Side-chain chemistry of a minibinder against phosphopantetheine adenylyltransferase

A surface that mixes aromatic and aliphatic side chains with carboxylates poses a double problem: a binder has to cover the nonpolar groups without leaving the charged ones deprived of both water and a partner. The site studied here, on bacterial phosphopantetheine adenylyltransferase, was of this kind. All structures were computed, and every statement about binding rests on a prediction of the interface rather than on a measurement.

The target sequence was: MTIKAIYPGTFDPVTNGHSDLIVRASKLFSEVIVGVAASPSKQPRFDLKQRVTMIEQVTKHLTNVTVVGFSGLLVDFAKQHQAKVLIRGLRAVSDFEYEFQLANMNRRLSPDLESVFLTPAEENSFISSTLVKEVALHHGDVGQFVHPIVKKALQQN

The starting minibinder, of 66 residues, was: GKTEEDRAMLAQLQAELRAVARIRRFRRRLFLADASPENRRRFGYMTFMYRVFRQALANFIERGLQ

Co-folded model of the target and the binder:
């Protein structure tokens, strides 16, 4: 009856595309854990604590959403939290073949773990953290792409 | 290292721009066939996004030349 889902990602930073999916997931599952991957090989702009804090502030209005940083394998994180569902965002620029293969691998590693794909509203389907960081680097206005607290964090350079 | 990271970033921005351009062309066809307010808004949004990605790519390339 109650299903706990994990929405994993780097969230560097969280965008309106990510928050759209978190809201959608919160309406479908009893509990949603936003799993923030440490991802040191990606050299994130914001450290793990900053990324977790920003997502917590962006999602504070959602009573069934928890934000947790993690390192190591996603399937181990999911097992630790007794989650049955991995949520993946599928955007217009997503590599569907990669996501399909990742879902198959995760199922083999944890047979009780199911991948579910969600799509954001069309207006949020093209927003990426990469685009946001590039726009901010050139002092462009990212206000249409991110929450005001994230916009402020991008300006503090 | 950094040159490899720059190539990956460039490839990502180019792929994103191609996807936006493809969807913008689709939305243009829908708008030309039916100029409803919804089709106008959706085509306008894709045109805005196309310009944002185009500028981001241009800026990235210019920065790499410096």
């Amino acid at each position: 009856m109650t299903i706990k889902a994990i929405y994993p990602g780097t969230f560097d930073p969280v965008t309106n595309g990510h928050s759209d999916l978190i809201v959608r997931a919160s309406k479908l599952f009893s509990e949603v854990i936003v799993g923030v991957a440490a991802s040191p090989s990606k050299q994130p702009r914001f450290d793990l604590k900053q990324r977790v804090t920003m997502i917590e502030q962006v999602t504070k209005h959602l009573t069934n959403v928890t934000v947790v940083g993690f390192s190591g394998l996603l399937v181990d994180f999911a097992k630790q939290h007794q989650a049955k569902v991995l949520i993946r965002g599928l955007r217009a620029v997503s590599d569907f073949e990669y996501e399909f293969q990742l879902a198959n691998m995760n199922r083999r590693l944890s047979p009780d773990l199911e991948s579910v794909f969600l799509t954001p509203a069309e207006e949020n389907s093209f927003i990426s953290s990469t685009l946001v960081k590039e726009v901010a680097l050139h002092h462009g206005d990212v206000g249409q792409f991110v929450h005001p607290i994230v916009k402020k964090a991008l300006q503090q350079n | 290292g950094k040159t490899e990271e720059d190539r990956a970033m460039l490839a990502q921005l180019q792929a994103e721009l191609r996807a936006v351009a493809r969807i913008r062309r689709f939305r243009r066809r829908l708008f030309l066939a039916d100029a409803s307010p919804e089709n106008r808004r959706r085509f306008g949004y894709m045109t805005f996004m196309y310009r944002v990605f185009r500028q981001a790519l241009a800026n990235f390339i210019e920065r790499g030349l410096q």

Target loops supplied Val93, Phe126, Gln144 and Phe145 to the site, while target helices supplied Glu122, Glu123, Thr130, Leu131, Glu134 and His138. The binder laid two helices across this surface. Each mutant was made from the best design at that point, called the reference, and was compared with it.

Ala56Gly removed a methyl group from the binder's second helix, where it had rested against target Glu134. The predicted interaction between the target and this variant suffered greatly, and alanine was kept. The mutant could not be placed on the target with confidence. Glycine probably cost both a close contact and some helical stability, since its flexible backbone favors the unfolded state.

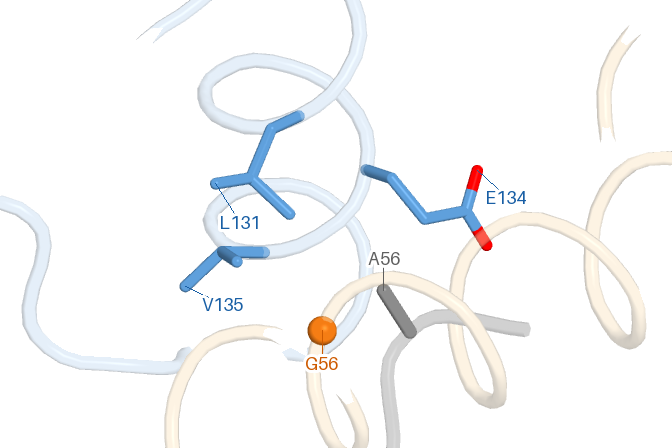
Ala56Gly laid onto the reference pose, with the old side chain in gray, the new residue in orange and target Leu131, Glu134 and Val135 in blue. Throughout, dashed lines are the polar contacts of just the one model drawn; the discussion ignores those that don't recur across predictions.

Phe53Thr replaced a ring on the second helix that lay against target Phe126 and Leu131. Following this substitution, the complex was predicted to be more stable, and the mutant became the reference. Threonine only grazed target Leu131, and binder Ala19 and Val52 lost their respective contacts with target Val93 and Leu131. These losses did not explain the gain, although the ring may have crowded the interface.

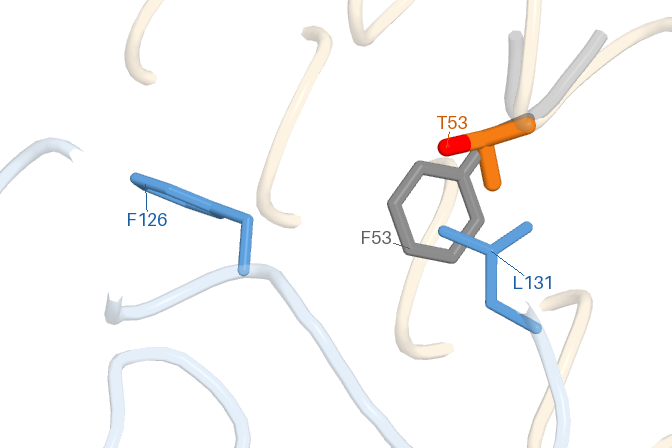
Phe53Thr beside target Phe126 and Leu131.

Asn59Arg altered a residue late in the second helix that leaned on target His138. The computed outcome for engagement of the target was a loss, so asparagine stayed. Arginine still met the histidine and added a hydrogen bond to its backbone, but ordering a long, charged side chain may have cost more than that bond returned.

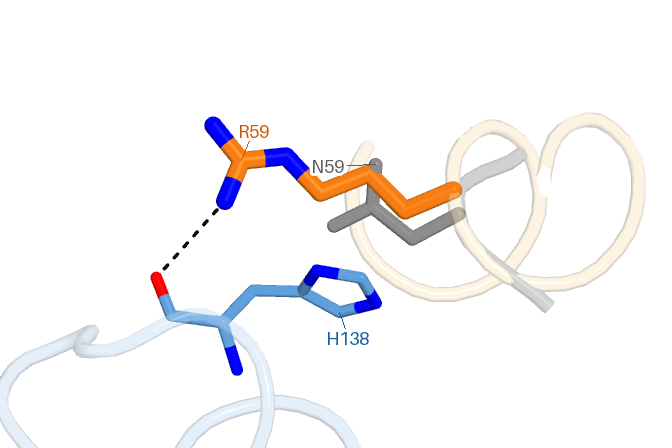
Asn59Arg beside target His138.

Ala15Gly trimmed a first-helix residue that only brushed target Val93. Predicted affinity stood about level with that of the reference, which was retained. Glycine kept the same faint contact, suggesting that this methyl group, unlike that of binder Ala56, contributed little.

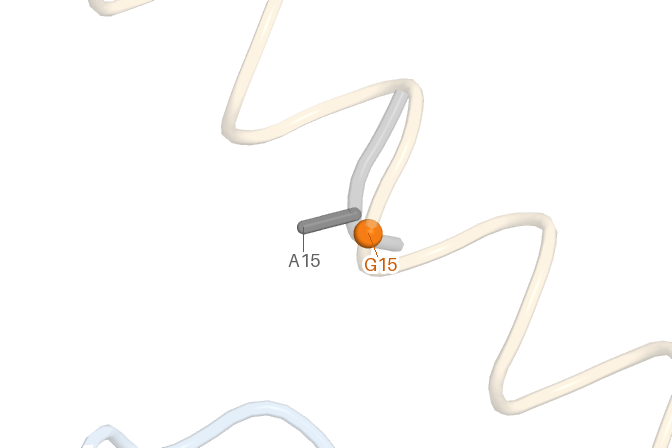
Ala15Gly, with no target residue near enough to be drawn.

Arg27Lys exchanged the first-helix cation that formed a salt bridge with target Glu122. The modelled interaction was essentially unaffected, and the substitution was not carried forward. Lysine made the same bridge, so positive charge seemed to matter more here than the shape of the group bearing it.

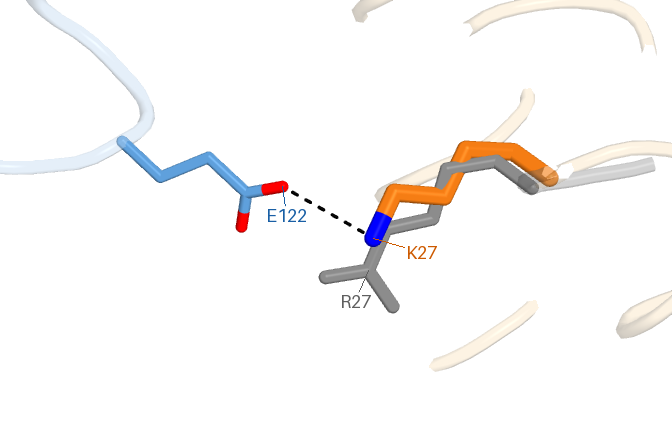
Arg27Lys beside target Glu122.

Tyr45Trp enlarged a second-helix aromatic residue that lay on target Glu123 and hydrogen-bonded to its backbone. The resulting complex was predicted to be far more stable, and this mutant became the reference. Tryptophan preserved both interactions and also reached target Gln144 and Phe145, while binder Ala19 gained contact with target Phe126. The indole probably suited the site because it covered more surface while still offering a hydrogen-bond donor.

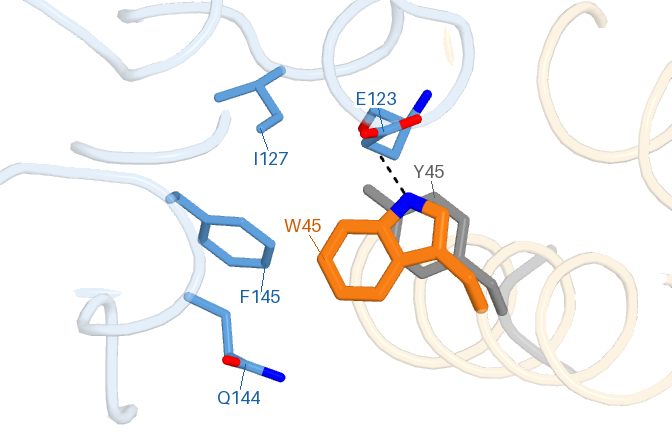
Tyr45Trp among target Glu123, Ile127, Gln144 and Phe145.

Ile23Met changed a first-helix residue in contact with target Phe126. The predicted outcome for engagement was an improvement, and methionine joined Thr53 and Trp45 in the reference. Its partner was the same ring, so the contacts alone gave no explanation. An unbranched, flexible side chain may have fitted the aromatic surface more comfortably, and methionine is also well suited to helices.

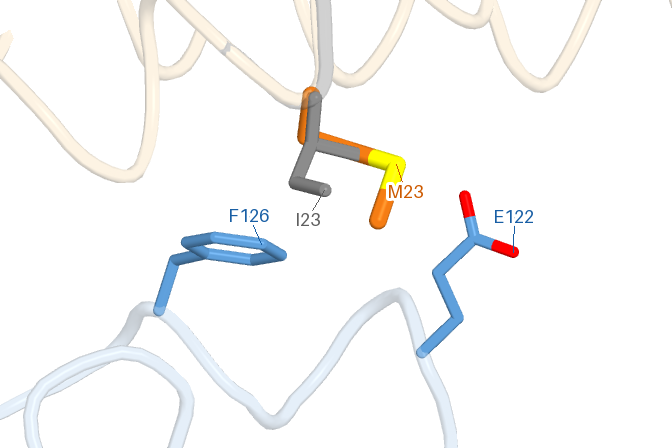
Ile23Met near target Glu122 and Phe126.

Ala56Arg put a long cation in place of the methyl group facing target Glu134. Computed affinity fell far below that of the reference, and the mutant was set aside. Arginine formed a salt bridge with that glutamate and, along with binder Val52, touched target Leu131. However, binder Met9 lost contact with target Thr130 and Glu134, and binder Gln12 lost its hydrogen bond to target Thr130. The added bulk probably displaced the first helix. Taken with the glycine result, this suggested a need for a small, helix-favoring residue.

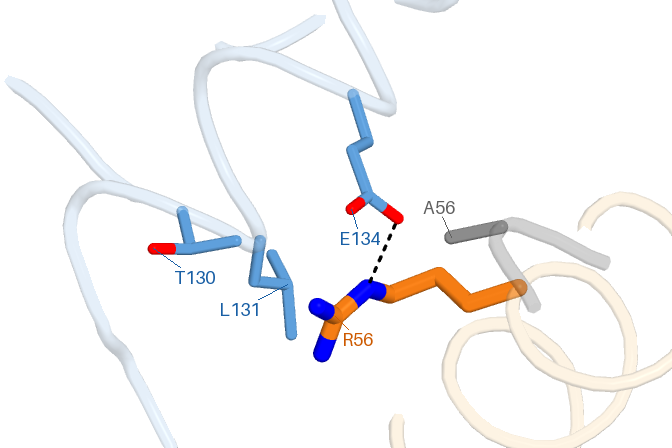
Ala56Arg among target Thr130, Leu131 and Glu134.

Ala19Phe in the first helix was combined with Arg42Lys and Val52Phe in the second. The alanine had touched target Phe126, the arginine had paired with target Glu122, and the valine had met target Phe145. The predicted interaction suffered severely, and none was kept. Binder Phe19 extended to target Ala92 and Val93, and Phe52 to target Val135, but Lys42 lost the salt bridge and binder Arg63 lost its hydrogen bond to target His138. Crowding or weaker polar pairing could have been responsible, and the substitutions' effects could not be separated.

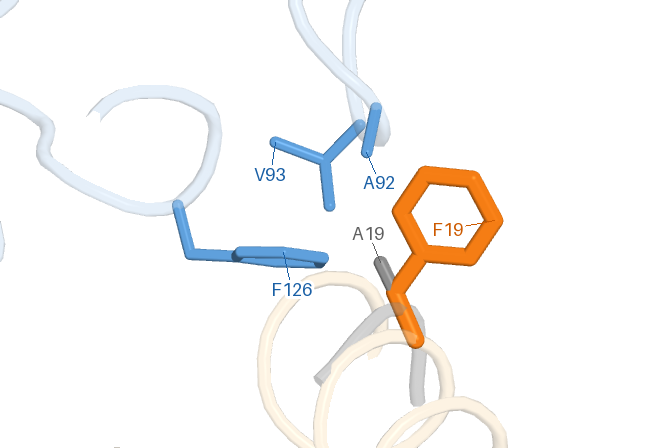
Ala19Phe among target Ala92, Val93 and Phe126.

Glu5Asp, Ala15Ser and Val20Ala all lay in the first helix. The glutamate and alanine had skimmed target Gln43 and Val93, respectively, while the valine sat against target Phe126. Following these substitutions, the modelled complex was about equally stable, and the reference stood. Asp5 had no persistent partner, Ser15 remained marginal and Ala20 scarcely reached the ring, suggesting that these binder positions were peripheral.

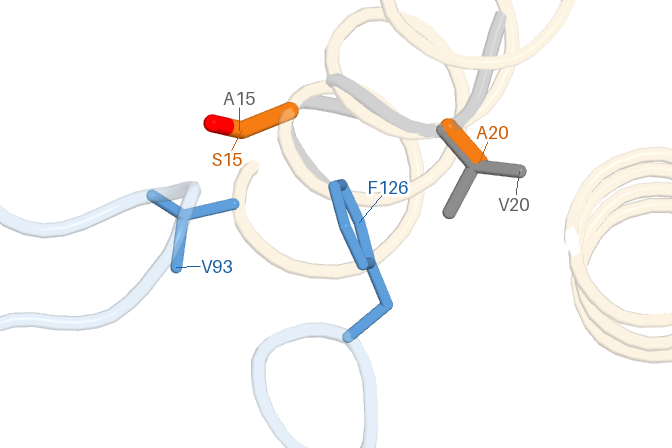
Val20Ala and Ala15Ser near target Val93 and Phe126.

Gln12Tyr, Asn59Leu and Arg63Lys spanned both helices. The glutamine had hydrogen-bonded to target Thr130 and the asparagine had touched target His138, while the arginine engaged target Glu134 by a salt bridge, His138 by a hydrogen bond and Leu137 by packing. The computed outcome for engagement was a large loss, and all were discarded. Tyrosine hydrogen-bonded to target Ser128 instead, and leucine stayed against the histidine. Lysine kept neither polar interaction, and binder Ala56 parted from target Glu134. Losing the arginine's network was a plausible cause, though no mutant isolated it.

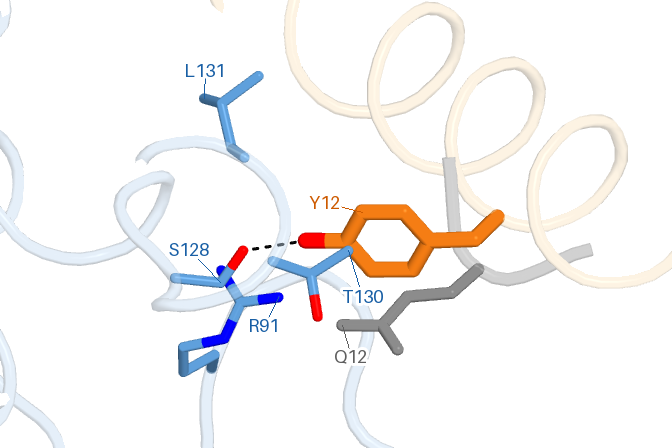
Gln12Tyr among target Arg91, Ser128, Thr130 and Leu131.

Met9Ala shortened a first-helix side chain that lay across target Thr130 and Glu134. Expected affinity was roughly level with that of the reference, which remained in place. Alanine hardly reached the threonine, but binder Leu13 gained contact with target Leu131, and binder Phe60 made a backbone hydrogen bond to target Glu134. These adjustments may have offset the lost packing.

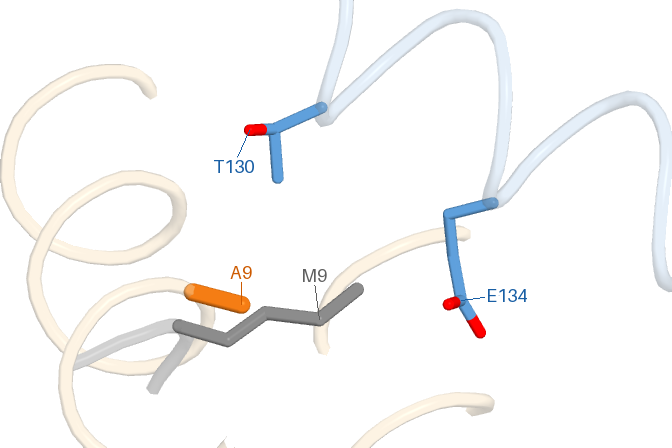
Met9Ala beside target Thr130 and Glu134.

Val20Ala, now made alone, reduced the first-helix valine that rested on target Phe126. The predicted interaction was practically unaffected, and valine was retained. Alanine made only glancing contact, perhaps tolerated because binder Met23 and Met46 still covered the ring.

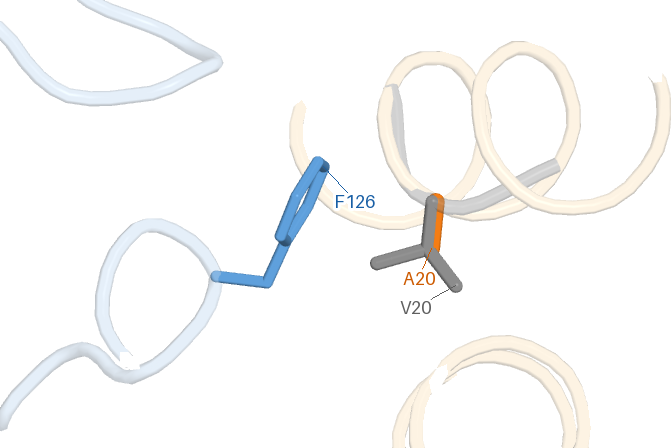
Val20Ala beside target Phe126.

Arg27Pro, Arg42Lys and Phe48Tyr changed the arginines paired with target Glu122 and a second-helix ring lying against target Gln144 and Phe145. The complex was then predicted to be far less stable, so the reference was unchanged. Neither proline nor lysine bridged to the glutamate, and tyrosine kept only the phenylalanine contact. Binder Ala19 shifted from target Phe126 to Val93, and binder Glu16 lost a salt bridge to target Arg91. Lost charge pairing and helix distortion by proline were likely contributors, but their shares were unresolved.

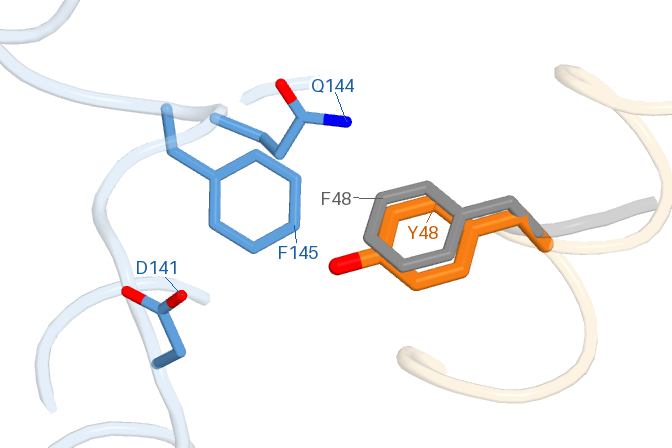
Phe48Tyr among target Asp141, Gln144 and Phe145.

Lys2Met altered a loop residue near the binder's amino terminus that had no lasting contact with the target. The computed outcome for engagement was no appreciable change, and the reference was kept. Methionine likewise found no partner. The bridge from binder Glu16 to target Arg91 disappeared here too, which suggested that it was dispensable.

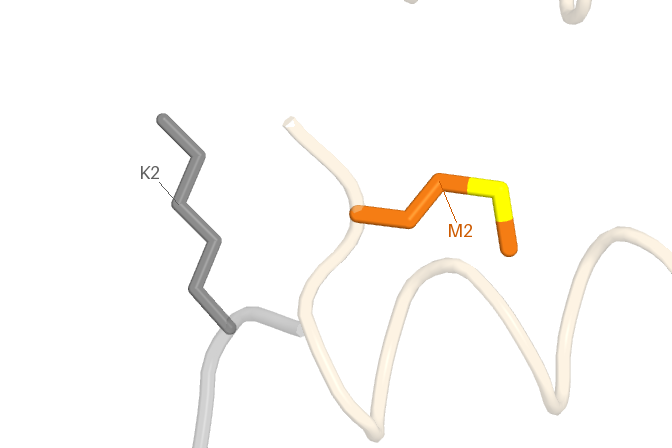
Lys2Met, with the earlier binder laid onto the new pose and no target residue near enough to be drawn.

Lys2Met and Met9Ala were then combined with Phe60Ile in the second helix. The lysine had been free of the target, the methionine had covered target Thr130 and Glu134, and the phenylalanine had only grazed that glutamate. Predicted affinity stood above that of the reference, and all three were carried forward. Ile60 settled against target Glu134, whereas Met2 stayed free and Ala9 marginal. Binder Leu13 gained target Leu131 and Glu134, and binder Val52 regained the same leucine, although binder Arg63 left target Leu137. Because the other substitutions had each been neutral alone, isoleucine was the likeliest source of the gain, possibly helped by the room that Ala9 left.

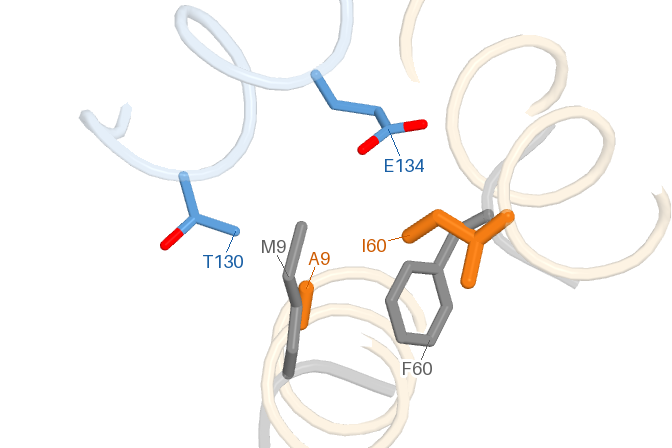
Met9Ala and Phe60Ile near target Thr130 and Glu134.

Asn59His placed an imidazole where the binder's amide had met target His138. The modelled interaction was largely unaffected, and asparagine remained. Histidine preserved the contact, suggesting that a compact polar residue was accommodated here more easily than arginine had been.

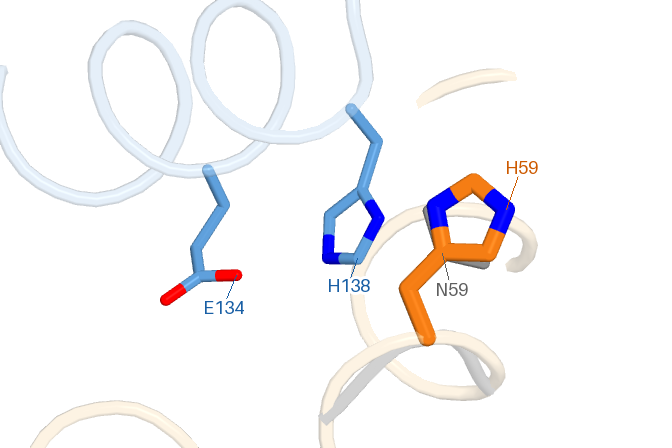
Asn59His near target Glu134 and His138.

Val20Ala was repeated in the updated reference, where valine still adjoined target Phe126. The complex was predicted to be about equally stable, and the substitution was not adopted. Contact with the ring again became faint. Binder Leu13 and Ala56 also slipped off target Glu134, and binder Asp6 approached that like charge, yet these shifts carried no evident penalty.

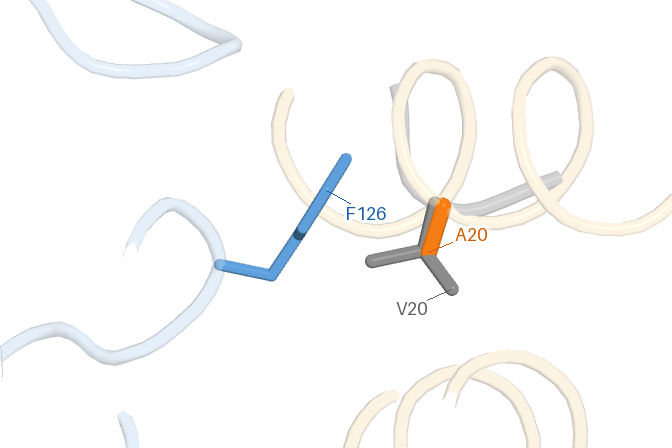
Val20Ala in the updated reference, beside target Phe126.

Val52Trp enlarged a second-helix residue that touched target Leu131 and Phe145. The predicted outcome for engagement was a loss, and valine was kept. Tryptophan held target Phe145 and reached Val135 and Gly140, but gave up Leu131. Binder Met49 and Glu16 gained target Ile127 and Arg91, respectively, while binder Leu13 left target Glu134 and binder Asp6 drew near it. The indole may have been too bulky for close seating, a reading also compatible with the mutant containing Val52Phe.

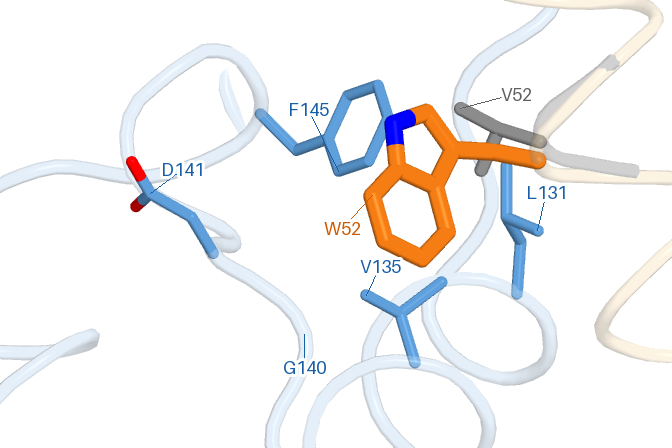
Val52Trp among target Leu131, Val135, Gly140, Asp141 and Phe145.

The best design overall carried Lys2Met, Met9Ala, Ile23Met, Tyr45Trp, Phe53Thr and Phe60Ile. It ranked far above the starting design in predicted binding, and its interface was modelled with confidence.

Its sequence was: GMTEEDRAALAQLQAELRAVARMRRFRRRLFLADASPENRRRFGWMTFMYRVTRQALANIIERGLQ

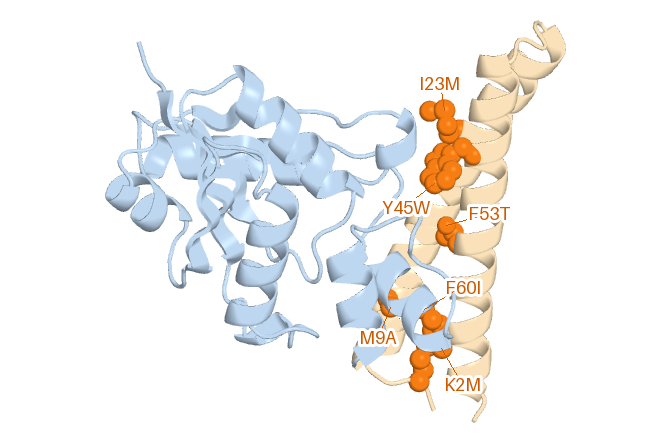
The whole final complex, with the target in pale blue, the binder in pale orange and side chains that differ from the start as orange spheres.

Taken together, the predictions favored nonpolar cover for the target's aromatic rings, with binder Met23, Met46 and Met49 around target Phe126, and binder Trp45, Phe48, Met49 and Val52 around target Phe145. The clearest preference was at binder position 45, for a broad aromatic side chain able to donate a hydrogen bond. Elsewhere on the second helix they favored modest size: valine at 52, threonine at 53, alanine at 56 and probably isoleucine at 60.

Around this core, the favored models paired target Glu122 with binder Arg42 and either arginine or lysine at 27, target Glu134 and His138 with binder Arg63, and target Thr130 with binder Gln12, although positions 12, 42 and 63 were varied only in combinations. Binder positions 2, 5, 9, 15 and 20 tolerated the changes tried. The predictions argued against glycine or arginine at 56, tryptophan at 52 and arginine at 59 and, less directly, against proline within a helix or giving up the salt bridges to the target's glutamates.